# Side-chain swaps in a nanobody against a tail terminator

How does a binder grip a surface where small nonpolar side chains lie among polar and charged ones? This site on the tail terminator protein is largely helical, with alanines and a proline close to lysine, arginine and tyrosine. A partner has to cover the nonpolar parts without stripping water from polar groups that it cannot pair.

Target sequence: MATALRPLQTAIYAKLTASPALMSRVSGVYDEVPEPATFPYVSFGAFTEAPSDAHDRQGLEVLVTIHVWSKAPGFGEAYDVFGAVDAALDRVPLAVSGFTDVSISTAEHQAIKDPDPDVRHINAQYRVWLTRNT

Starting nanobody (VHH): EVQLVESGGGVVQPGGSLRLSCAASGFTFSAYAMYWYRQAAGIERELIASILADGSTDYVDSVKGRFTISRDNSENTMYLQMNSLRAEDTGLYYCAAMDELVYPSLHGKQYWGQGTLVTVSS

This is the structural model for those sequences.
Amino acid sequence: MATALRPLQTAIYAKLTASPALMSRVSGVYDEVPEPATFPYVSFGAFTEAPSDAHDRQGLEVLVTIHVWSKAPGFGEAYDVFGAVDAALDRVPLAVSGFTDVSISTAEHQAIKDPDPDVRHINAQYRVWLTRNT
Amino acid sequence: EVQLVESGGGVVQPGGSLRLSCAASGFTFSAYAMYWYRQAAGIERELIASILADGSTDYVDSVKGRFTISRDNSENTMYLQMNSLRAEDTGLYYCAAMDELVYPSLHGKQYWGQGTLVTVSS
């Protein structure tokens, strides 16, 4: 039974890095953040896959976490970066290799207090539904 | 061996048009995301238009409605139709490509052309 984790991350990465609105604001979109990191940037967090109660039991639900990182004073830059991420993903068509009936929408987002007081961190979660190709 | 070759740059009057081409070889073109970047003097290279393998497109605001990205998978070629050109469109235009089916660990493996120069001057 094929999981969506890798093909979904690949598709989201392609969608985000194809967004000029996002890419003009960030140093990059990362699975593994470079050392040293150049702020602001976007990174992938947890992808949590579960079976869906979709018809024929080929359905999957994935909760996708995307992190926004900023060191600008206040949350303005972080919110602008999140806005660009959200515009690229929320309810936008997404093609995922090996899957059909793909939909993605914003689930929730929140500012996270970071141990480094200079860091602004937004945790953004997206809900994705997909159907396996058999 | 991956190769991307841009063509179609030149000198044009404001309000004029140019069509850029990016001929690709050495990979399965239909599986790749394709990009146009622009670099003006003294400015970092910026993404201005993209077209994914599924045909979906995106544009930077400053070119929306004036530029059109397209691809012809049978000819392994991406295009950028540039209309209503302005002086601020002057710069070096790069074609770039990235495999959508391979996990893009560590910065994504992007392939780049050499660039084609566009000069918009009266």

Every structure and binding change here comes from a computed assessment of each variant's interface, not from measurement. Numbering is sequential along each chain and follows no antibody scheme.

All swaps are in the binder, whose three variable loops are CDR1, CDR2 and CDR3. Each trial is built on, and compared with, the best design so far, called the reference. Swaps carry forward only where stated.

## Trial 1: glutamate in place of Leu52, phenylalanine in place of Leu101

What follows when CDR2 gains an acid and CDR3 an aromatic ring?

Prediction: The modelled interface deteriorates sharply, and no reliable binding arrangement emerges. In the reference, Leu52 rests against target Lys15 and Ala18, while Leu101 only grazes target Thr10 and Ser97. Losing the nonpolar contact at position 52 is a plausible cause, though the two swaps are not separated.

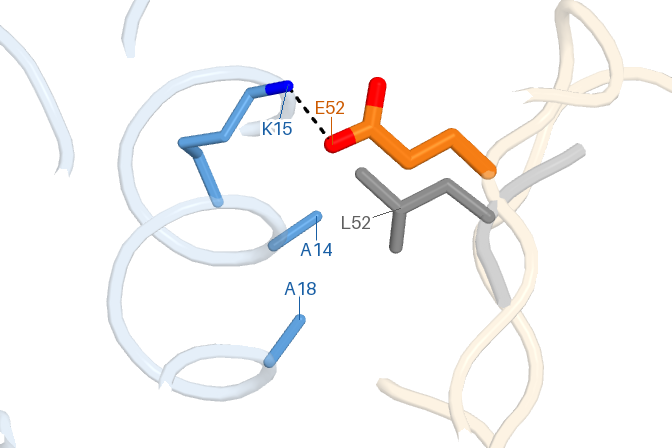
Glutamate in place of Leu52, with the old side chain gray, the new one orange, and target Ala14, Lys15 and Ala18 blue. Each close-up shows one of several predicted models, with close polar atoms joined by dashes; some don't hold up in repeat predictions, and the text doesn't count them.

## Trial 2: lysine in place of Leu52

How does a positive charge fare at the same CDR2 position?

Prediction: Again the modelled interface deteriorates greatly, leaving the binder's placement uncertain. Lysine would bring a charge beside target Lys15 and the methyl group of Ala18, where leucine supplies only hydrocarbon. Repulsion and the cost of shedding water may both contribute.

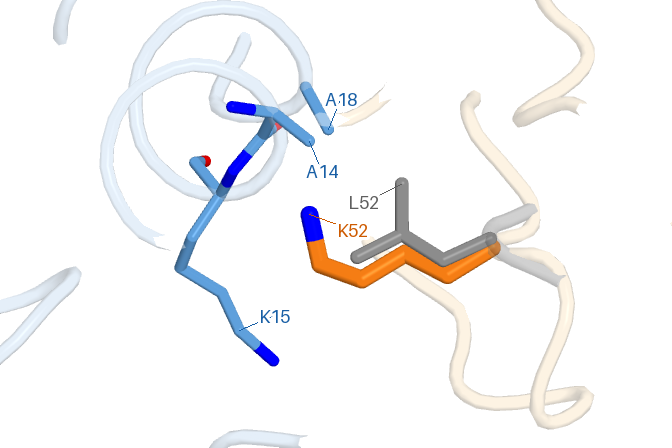
Lysine in place of Leu52, overlaid on the reference pose beside target Ala14, Lys15 and Ala18.

## Trial 3: valine in place of Met98, serine in place of Tyr103

What do two smaller side chains do in CDR3?

Prediction: The modelled interface deteriorates. Val98 keeps methionine's contact with target Tyr13. Tyr103 lies against target Arg6, Gln9 and Asp31, hydrogen bonding to the last two, whereas the short serine makes no lasting contact. That loss may outweigh the packing and hydrogen bond that binder Tyr35 gains with target Thr17, although valine could share the blame.

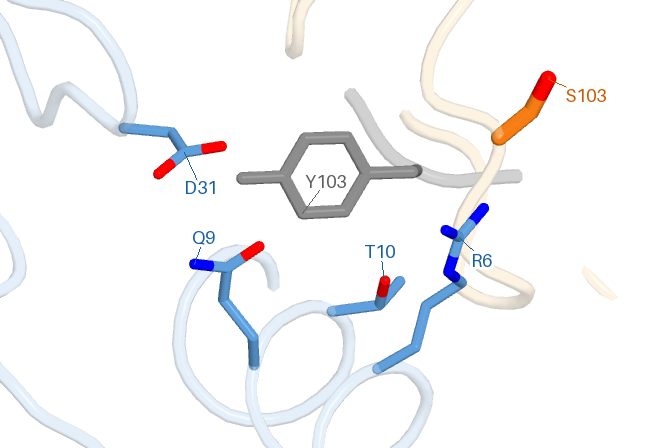
Serine in place of Tyr103, with target Arg6, Gln9, Thr10 and Asp31.

## Trial 4: asparagine in place of Tyr35, isoleucine in place of Tyr59

What happens when CDR1 and CDR2 each exchange a tyrosine?

Prediction: The modelled interface deteriorates severely, with no dependable pose. In the reference, Tyr35 covers target Ala18, and Tyr59 merely brushes target Pro20. A small polar amide probably covers alanine less well than a ring does, but neither swap is tested alone.

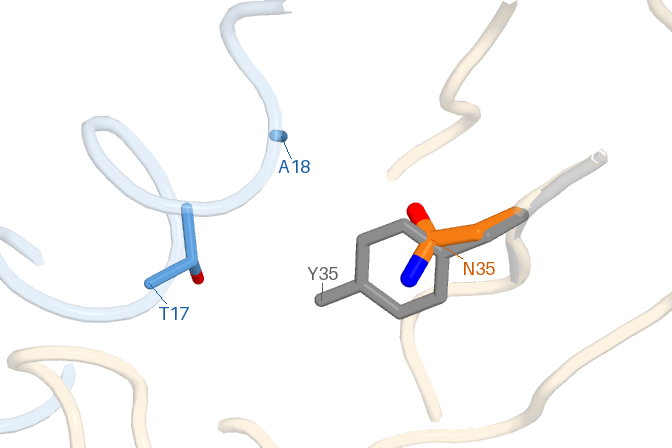
Asparagine in place of Tyr35, overlaid on the reference pose beside target Thr17 and Ala18.

## Trial 5: phenylalanine in place of Asp54, tryptophan in place of Met98

How does the site respond to aromatic rings in CDR2 and CDR3?

Prediction: The modelled interface deteriorates steeply. Asp54 normally meets Ala95 in a target loop, and Met98 leans on target Tyr13. Either rigid ring might crowd its neighbours, but the variant's position is too uncertain to show this.

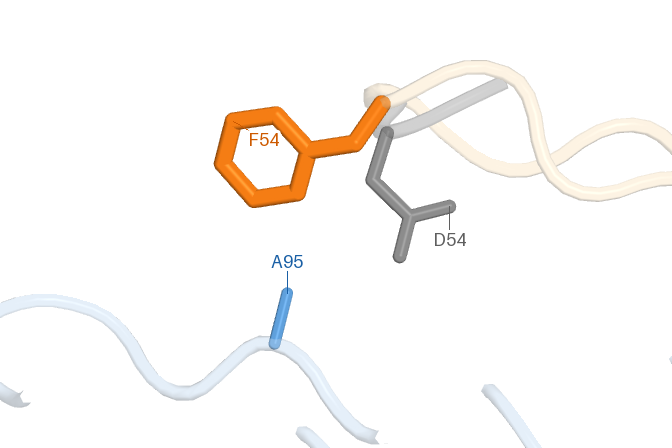
Phenylalanine in place of Asp54, overlaid on the reference pose beside target Ala95.

## Trial 6: valine in place of Leu52

What if this CDR2 residue stays nonpolar but becomes shorter?

Prediction: The modelled interface deteriorates by a wide margin. Leucine sits against target Lys15 and Ala18, while valine only skims Ala14 and Ala18. Binder Tyr103 also trades its contact with target Arg6 for one with Thr10. Nonpolar character alone seems insufficient at position 52, where leucine's reach and shape probably matter too.

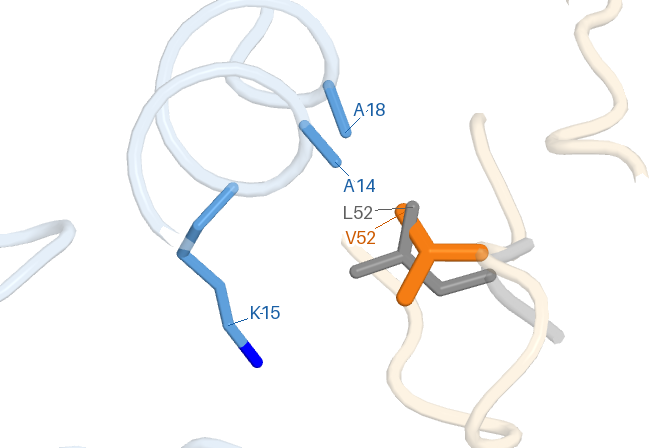
Valine in place of Leu52, with target Ala14, Lys15 and Ala18.

## Trial 7: valine in place of Ser56, histidine in place of Tyr103

What comes of a branched residue in CDR2 and a different ring in CDR3?

Prediction: The modelled interface deteriorates heavily, and the binder has no clear placement. Ser56 has only a glancing contact with target Lys15 in this reference. Histidine may be too short to reproduce tyrosine's hydrogen bonds to target Gln9 and Asp31, but valine's share is unknown.

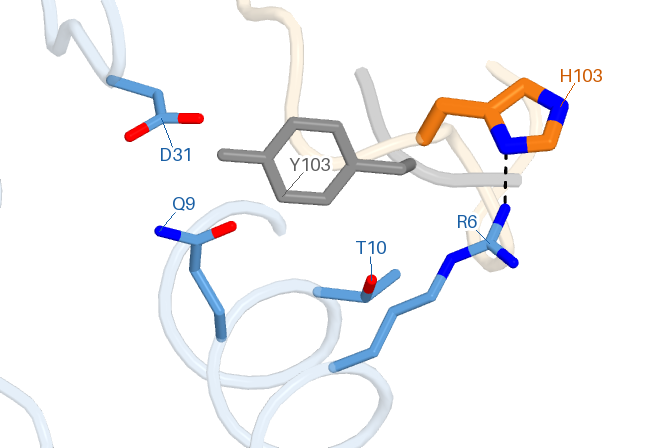
Histidine in place of Tyr103, with target Arg6, Gln9, Thr10 and Asp31.

## Trial 8: arginine in place of Ala53

What does a long, positively charged side chain do here in CDR2?

Prediction: The modelled interface improves. Neither alanine nor arginine touches the target consistently, so the contacts do not explain the gain. Arg53 carries forward into the new reference.

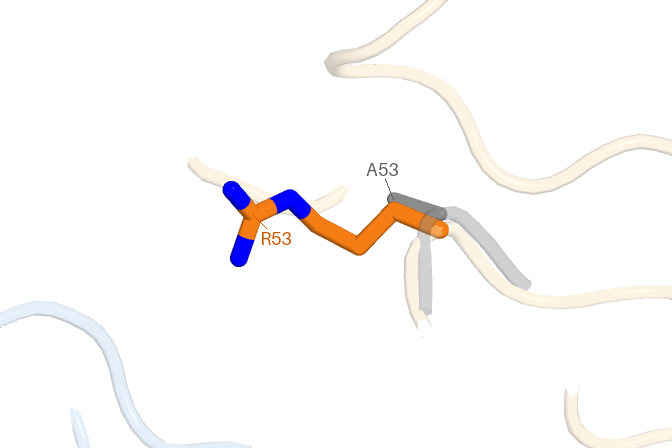
Arginine in place of Ala53, with no target residue near enough to draw.

## Trial 9: proline in place of both Tyr103 and Gly108

How do two prolines in CDR3 affect the interface?

Prediction: The modelled interface improves. Pro103 still meets target Arg6 but gives up tyrosine's hydrogen bonds to Gln9 and Asp31, and binder Pro104 now settles against those two residues. Pro108 lies against target Tyr13, replacing a hydrogen bond from glycine's backbone. Binder Met98 loses a contact with target Ala14.

Proline restricts backbone motion, so the pair may hold the loop in a shape that suits the site. Neither can be credited alone, and both join Arg53 in the reference.

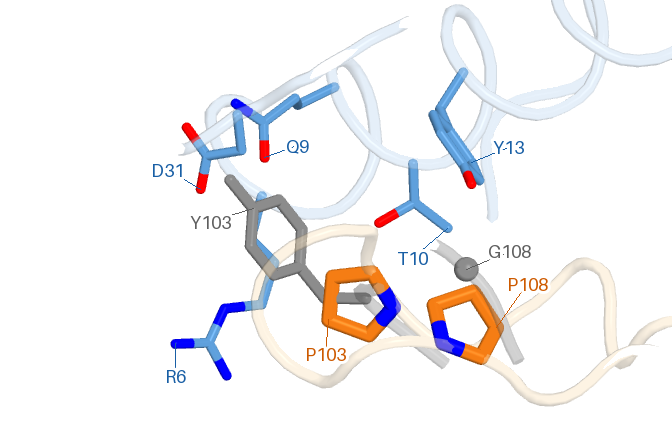
Proline in place of Tyr103 and Gly108, with target Arg6, Gln9, Thr10, Tyr13 and Asp31.

## Trial 10: methionine in place of Glu100

What happens when a CDR3 acid becomes a nonpolar chain of similar length?

Prediction: The modelled interface deteriorates sharply. Both side chains rest on target Ala14, so the contacts leave this unexplained. Glutamate's charged tip may matter for solvation or loop shape, even though its target neighbour is nonpolar.

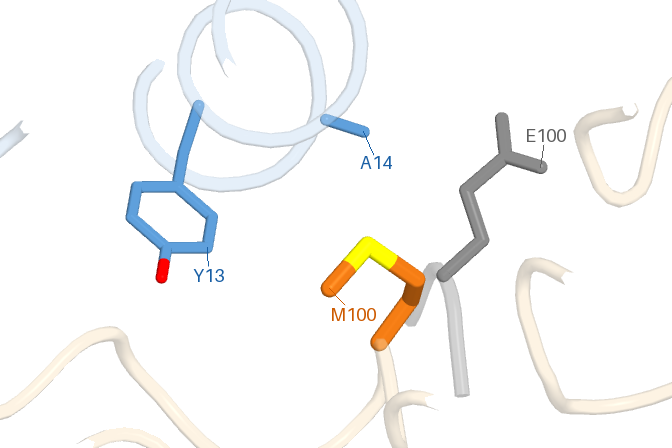
Methionine in place of Glu100, with target Tyr13 and Ala14.

## Trial 11: tryptophan in place of Tyr35, asparagine in place of Ser105

How do a larger ring in CDR1 and an amide in CDR3 fare?

Prediction: With this pair, the modelled interface deteriorates. Tyrosine packs against target Ala18, but tryptophan only grazes Thr17 and Ala18. Position 105 stays peripheral, with serine brushing target Asp31 and asparagine brushing Arg6 as well. The larger ring may fit less closely, though its effect is not isolated.

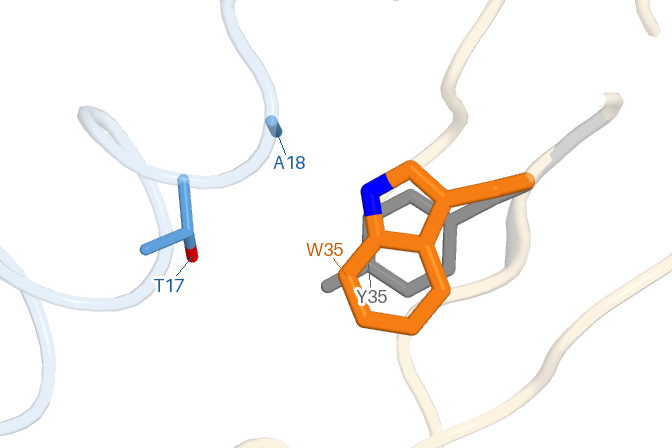
Tryptophan in place of Tyr35, with target Thr17 and Ala18.

## Trial 12: serine in place of both Asp58 and Pro103

What results from a small hydroxyl side chain in both CDR2 and CDR3?

Prediction: The modelled interface deteriorates greatly, and no trustworthy pose remains. In the reference, Asp58 sits against target Pro20, and Pro103 against target Arg6. The serines could weaken both contacts and loosen CDR3, but their effects cannot be told apart.

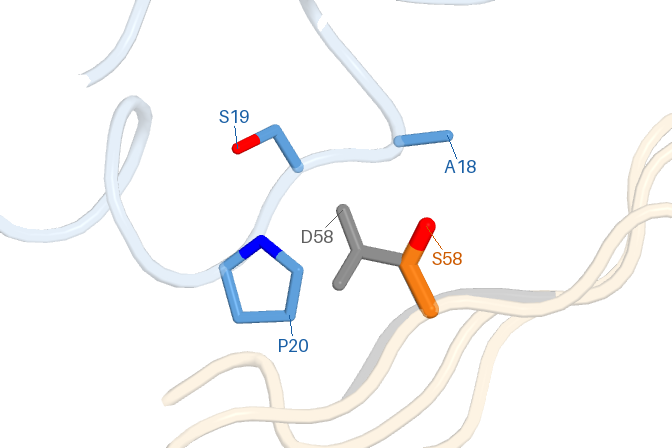
Serine in place of Asp58, overlaid on the reference pose beside target Ala18, Ser19 and Pro20.

## Trial 13: tryptophan in place of Leu52, aspartate in place of Ser56

What if CDR2 takes on a large ring and an acid?

Prediction: The modelled interface deteriorates severely, leaving the arrangement unresolved. In the current reference, Ser56 hydrogen bonds to target Lys15, while Leu52 covers that lysine and target Ala18. Aspartate could in principle pair with lysine, but no such pairing can be established here. Tryptophan may be too bulky for leucine's space.

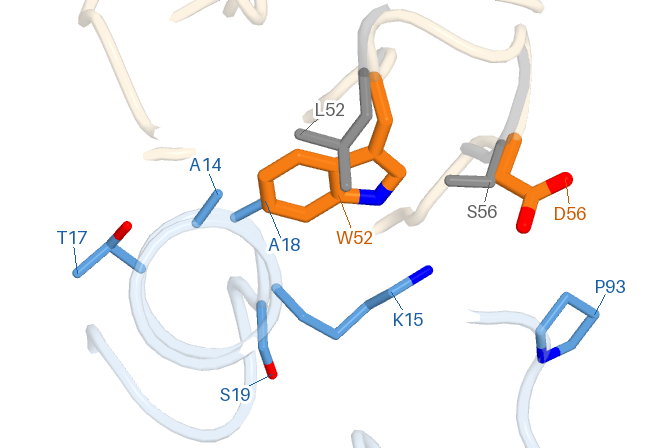
Tryptophan in place of Leu52 and aspartate in place of Ser56, overlaid on the reference pose near target Ala14, Lys15 and Ala18.

## Trial 14: glutamine in place of both Ser50 and Leu52

How do two flexible amides behave in CDR2?

Prediction: The modelled interface deteriorates steeply, without a credible placement. Ser50 normally touches target Ala18 and hydrogen bonds to its backbone, and Leu52 shares that alanine. Glutamine may be too long for the first role, too polar for the second, or both.

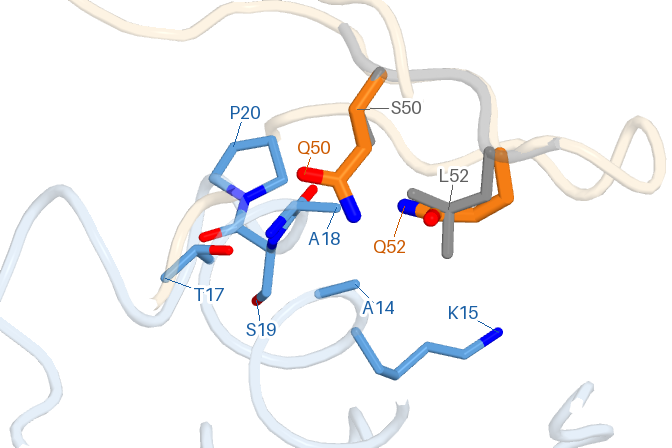
Glutamine in place of Ser50 and Leu52, overlaid on the reference pose near target Lys15, Ala18 and Pro20.

## Trial 15: aspartate in place of Ser50

What does a short acid do at this CDR2 position?

Prediction: This single swap makes the modelled interface deteriorate drastically, and the pose becomes uncertain. Serine's hydroxyl probably donates its hydrogen bond to the backbone carbonyl of target Ala18. Charged aspartate cannot donate that bond and would set one electron-rich oxygen against another.

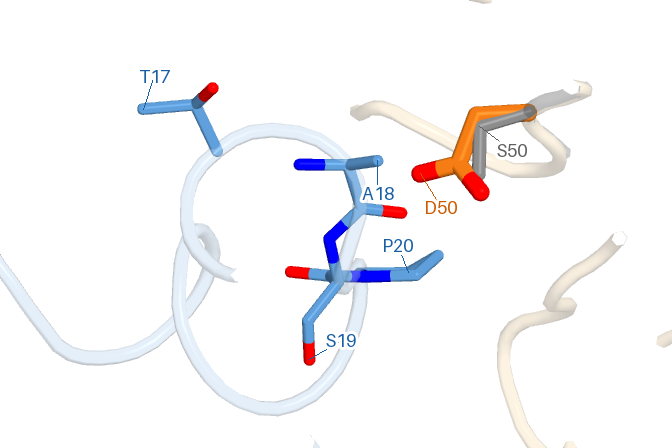
Aspartate in place of Ser50, overlaid on the reference pose beside target Thr17, Ala18, Ser19 and Pro20.

## Trial 16: alanine in place of Leu101

What follows from trimming this CDR3 side chain to a methyl group?

Prediction: The modelled interface is essentially unchanged. Leucine only skims target Thr10 and Ser97, and alanine still brushes Thr10, while binder Pro104 gains a contact with target Phe44. Leucine's bulk appears to contribute little. With no clear gain, the reference keeps Leu101.

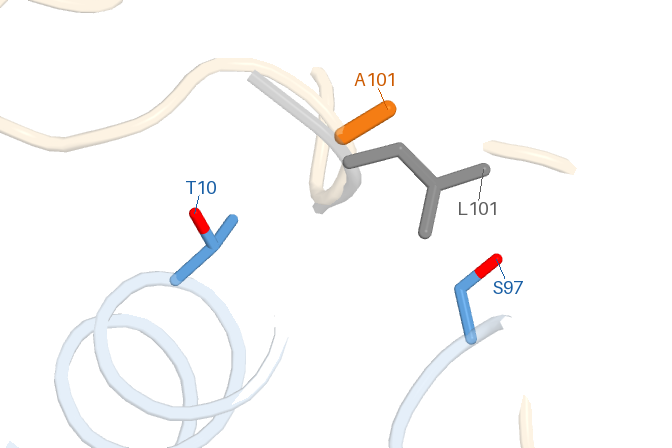
Alanine in place of Leu101, with target Thr10 and Ser97.

## Trial 17: serine in place of Asp58, arginine in place of Leu106

What happens with one acid fewer in CDR2 and a new positive charge in CDR3?

Prediction: The modelled interface deteriorates heavily, with no reliable pose. Asp58 meets target Pro20, whereas Leu106 has no persistent target contact in this reference. Serine at position 58 also appears in trial 12, which casts suspicion on it, but each time a second swap could be responsible.

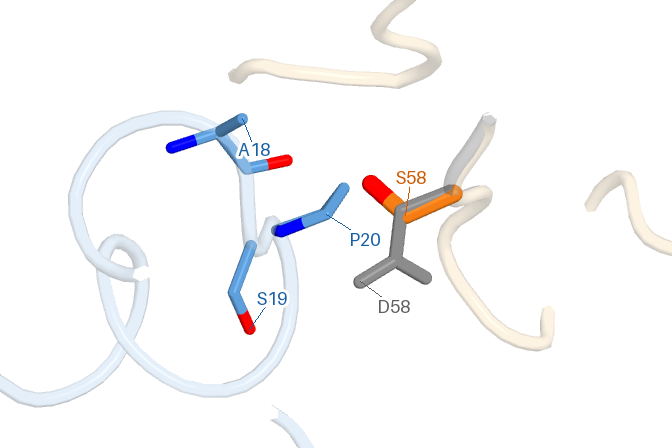
Serine in place of Asp58, overlaid on the reference pose with target Ala18, Ser19 and Pro20.

## Trial 18: valine in place of Tyr59

How does a small branched side chain compare with this CDR2 ring?

Prediction: The modelled interface holds about level, and the reference keeps Tyr59. Both residues make only light contact with target Pro20, so the ring seems dispensable. This points toward position 35 as the trouble in trial 4, although that trial uses isoleucine at position 59.

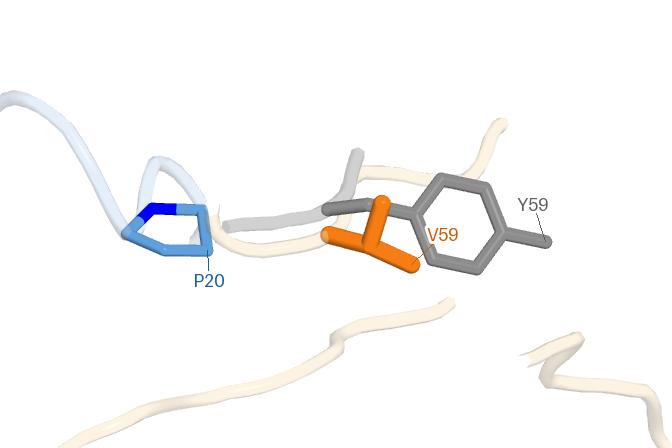
Valine in place of Tyr59, with target Pro20.

## The design with Arg53, Pro103 and Pro108

The best design overall is that of trial 9, with arginine in place of Ala53 and proline in place of Tyr103 and Gly108. Its modelled interface improves greatly on that of the starting nanobody and is predicted with confidence.

Final sequence: EVQLVESGGGVVQPGGSLRLSCAASGFTFSAYAMYWYRQAAGIERELIASILRDGSTDYVDSVKGRFTISRDNSENTMYLQMNSLRAEDTGLYYCAAMDELVPPSLHPKQYWGQGTLVTVSS

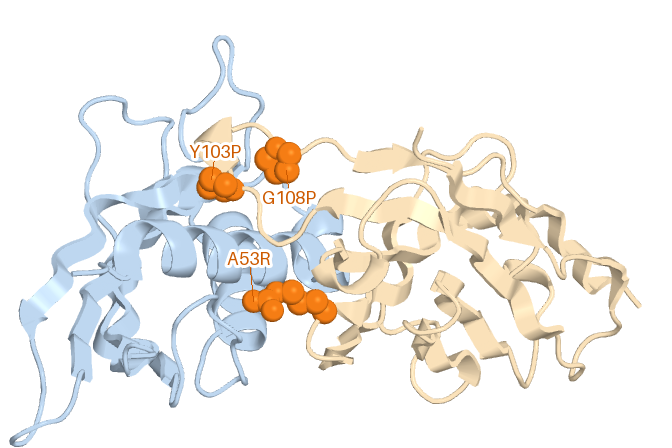
The whole final complex, with the target pale blue, the binder pale orange and the side chains that differ from the start as orange spheres.

## What this target wants from a binder

The predictions favor a close fit around target Ala18, supplied by binder Tyr35, Leu47, Ser50 and Leu52. Single swaps support a small hydrogen bond donor at position 50 and a nonpolar side chain of leucine's size at 52. Nearby, binder Ser56 hydrogen bonds to target Lys15, and Asp54 meets target Ala95. Binder Asp58 joins the framework residues Leu47 and Val60 around target Pro20, with Leu47 also reaching target Met23.

In CDR3, the predictions favor glutamate at position 100, against target Ala14, and prolines together at 103 and 108. Binder Met98, Pro104 and Pro108 gather around target Tyr13, while Pro103 and Pro104 between them cover target Arg6, Gln9 and Asp31. Arginine at binder position 53 is also favored, without an evident contact to explain it.

Smaller side chains appear tolerated at binder positions 59 and 101. The predictions argue against charging or shortening Leu52, putting an acid at position 50, or exchanging Glu100 for methionine. On the less certain evidence of paired swaps, they also discourage replacing Tyr35 or Asp58, or adding aromatic bulk at 54 and 98 together.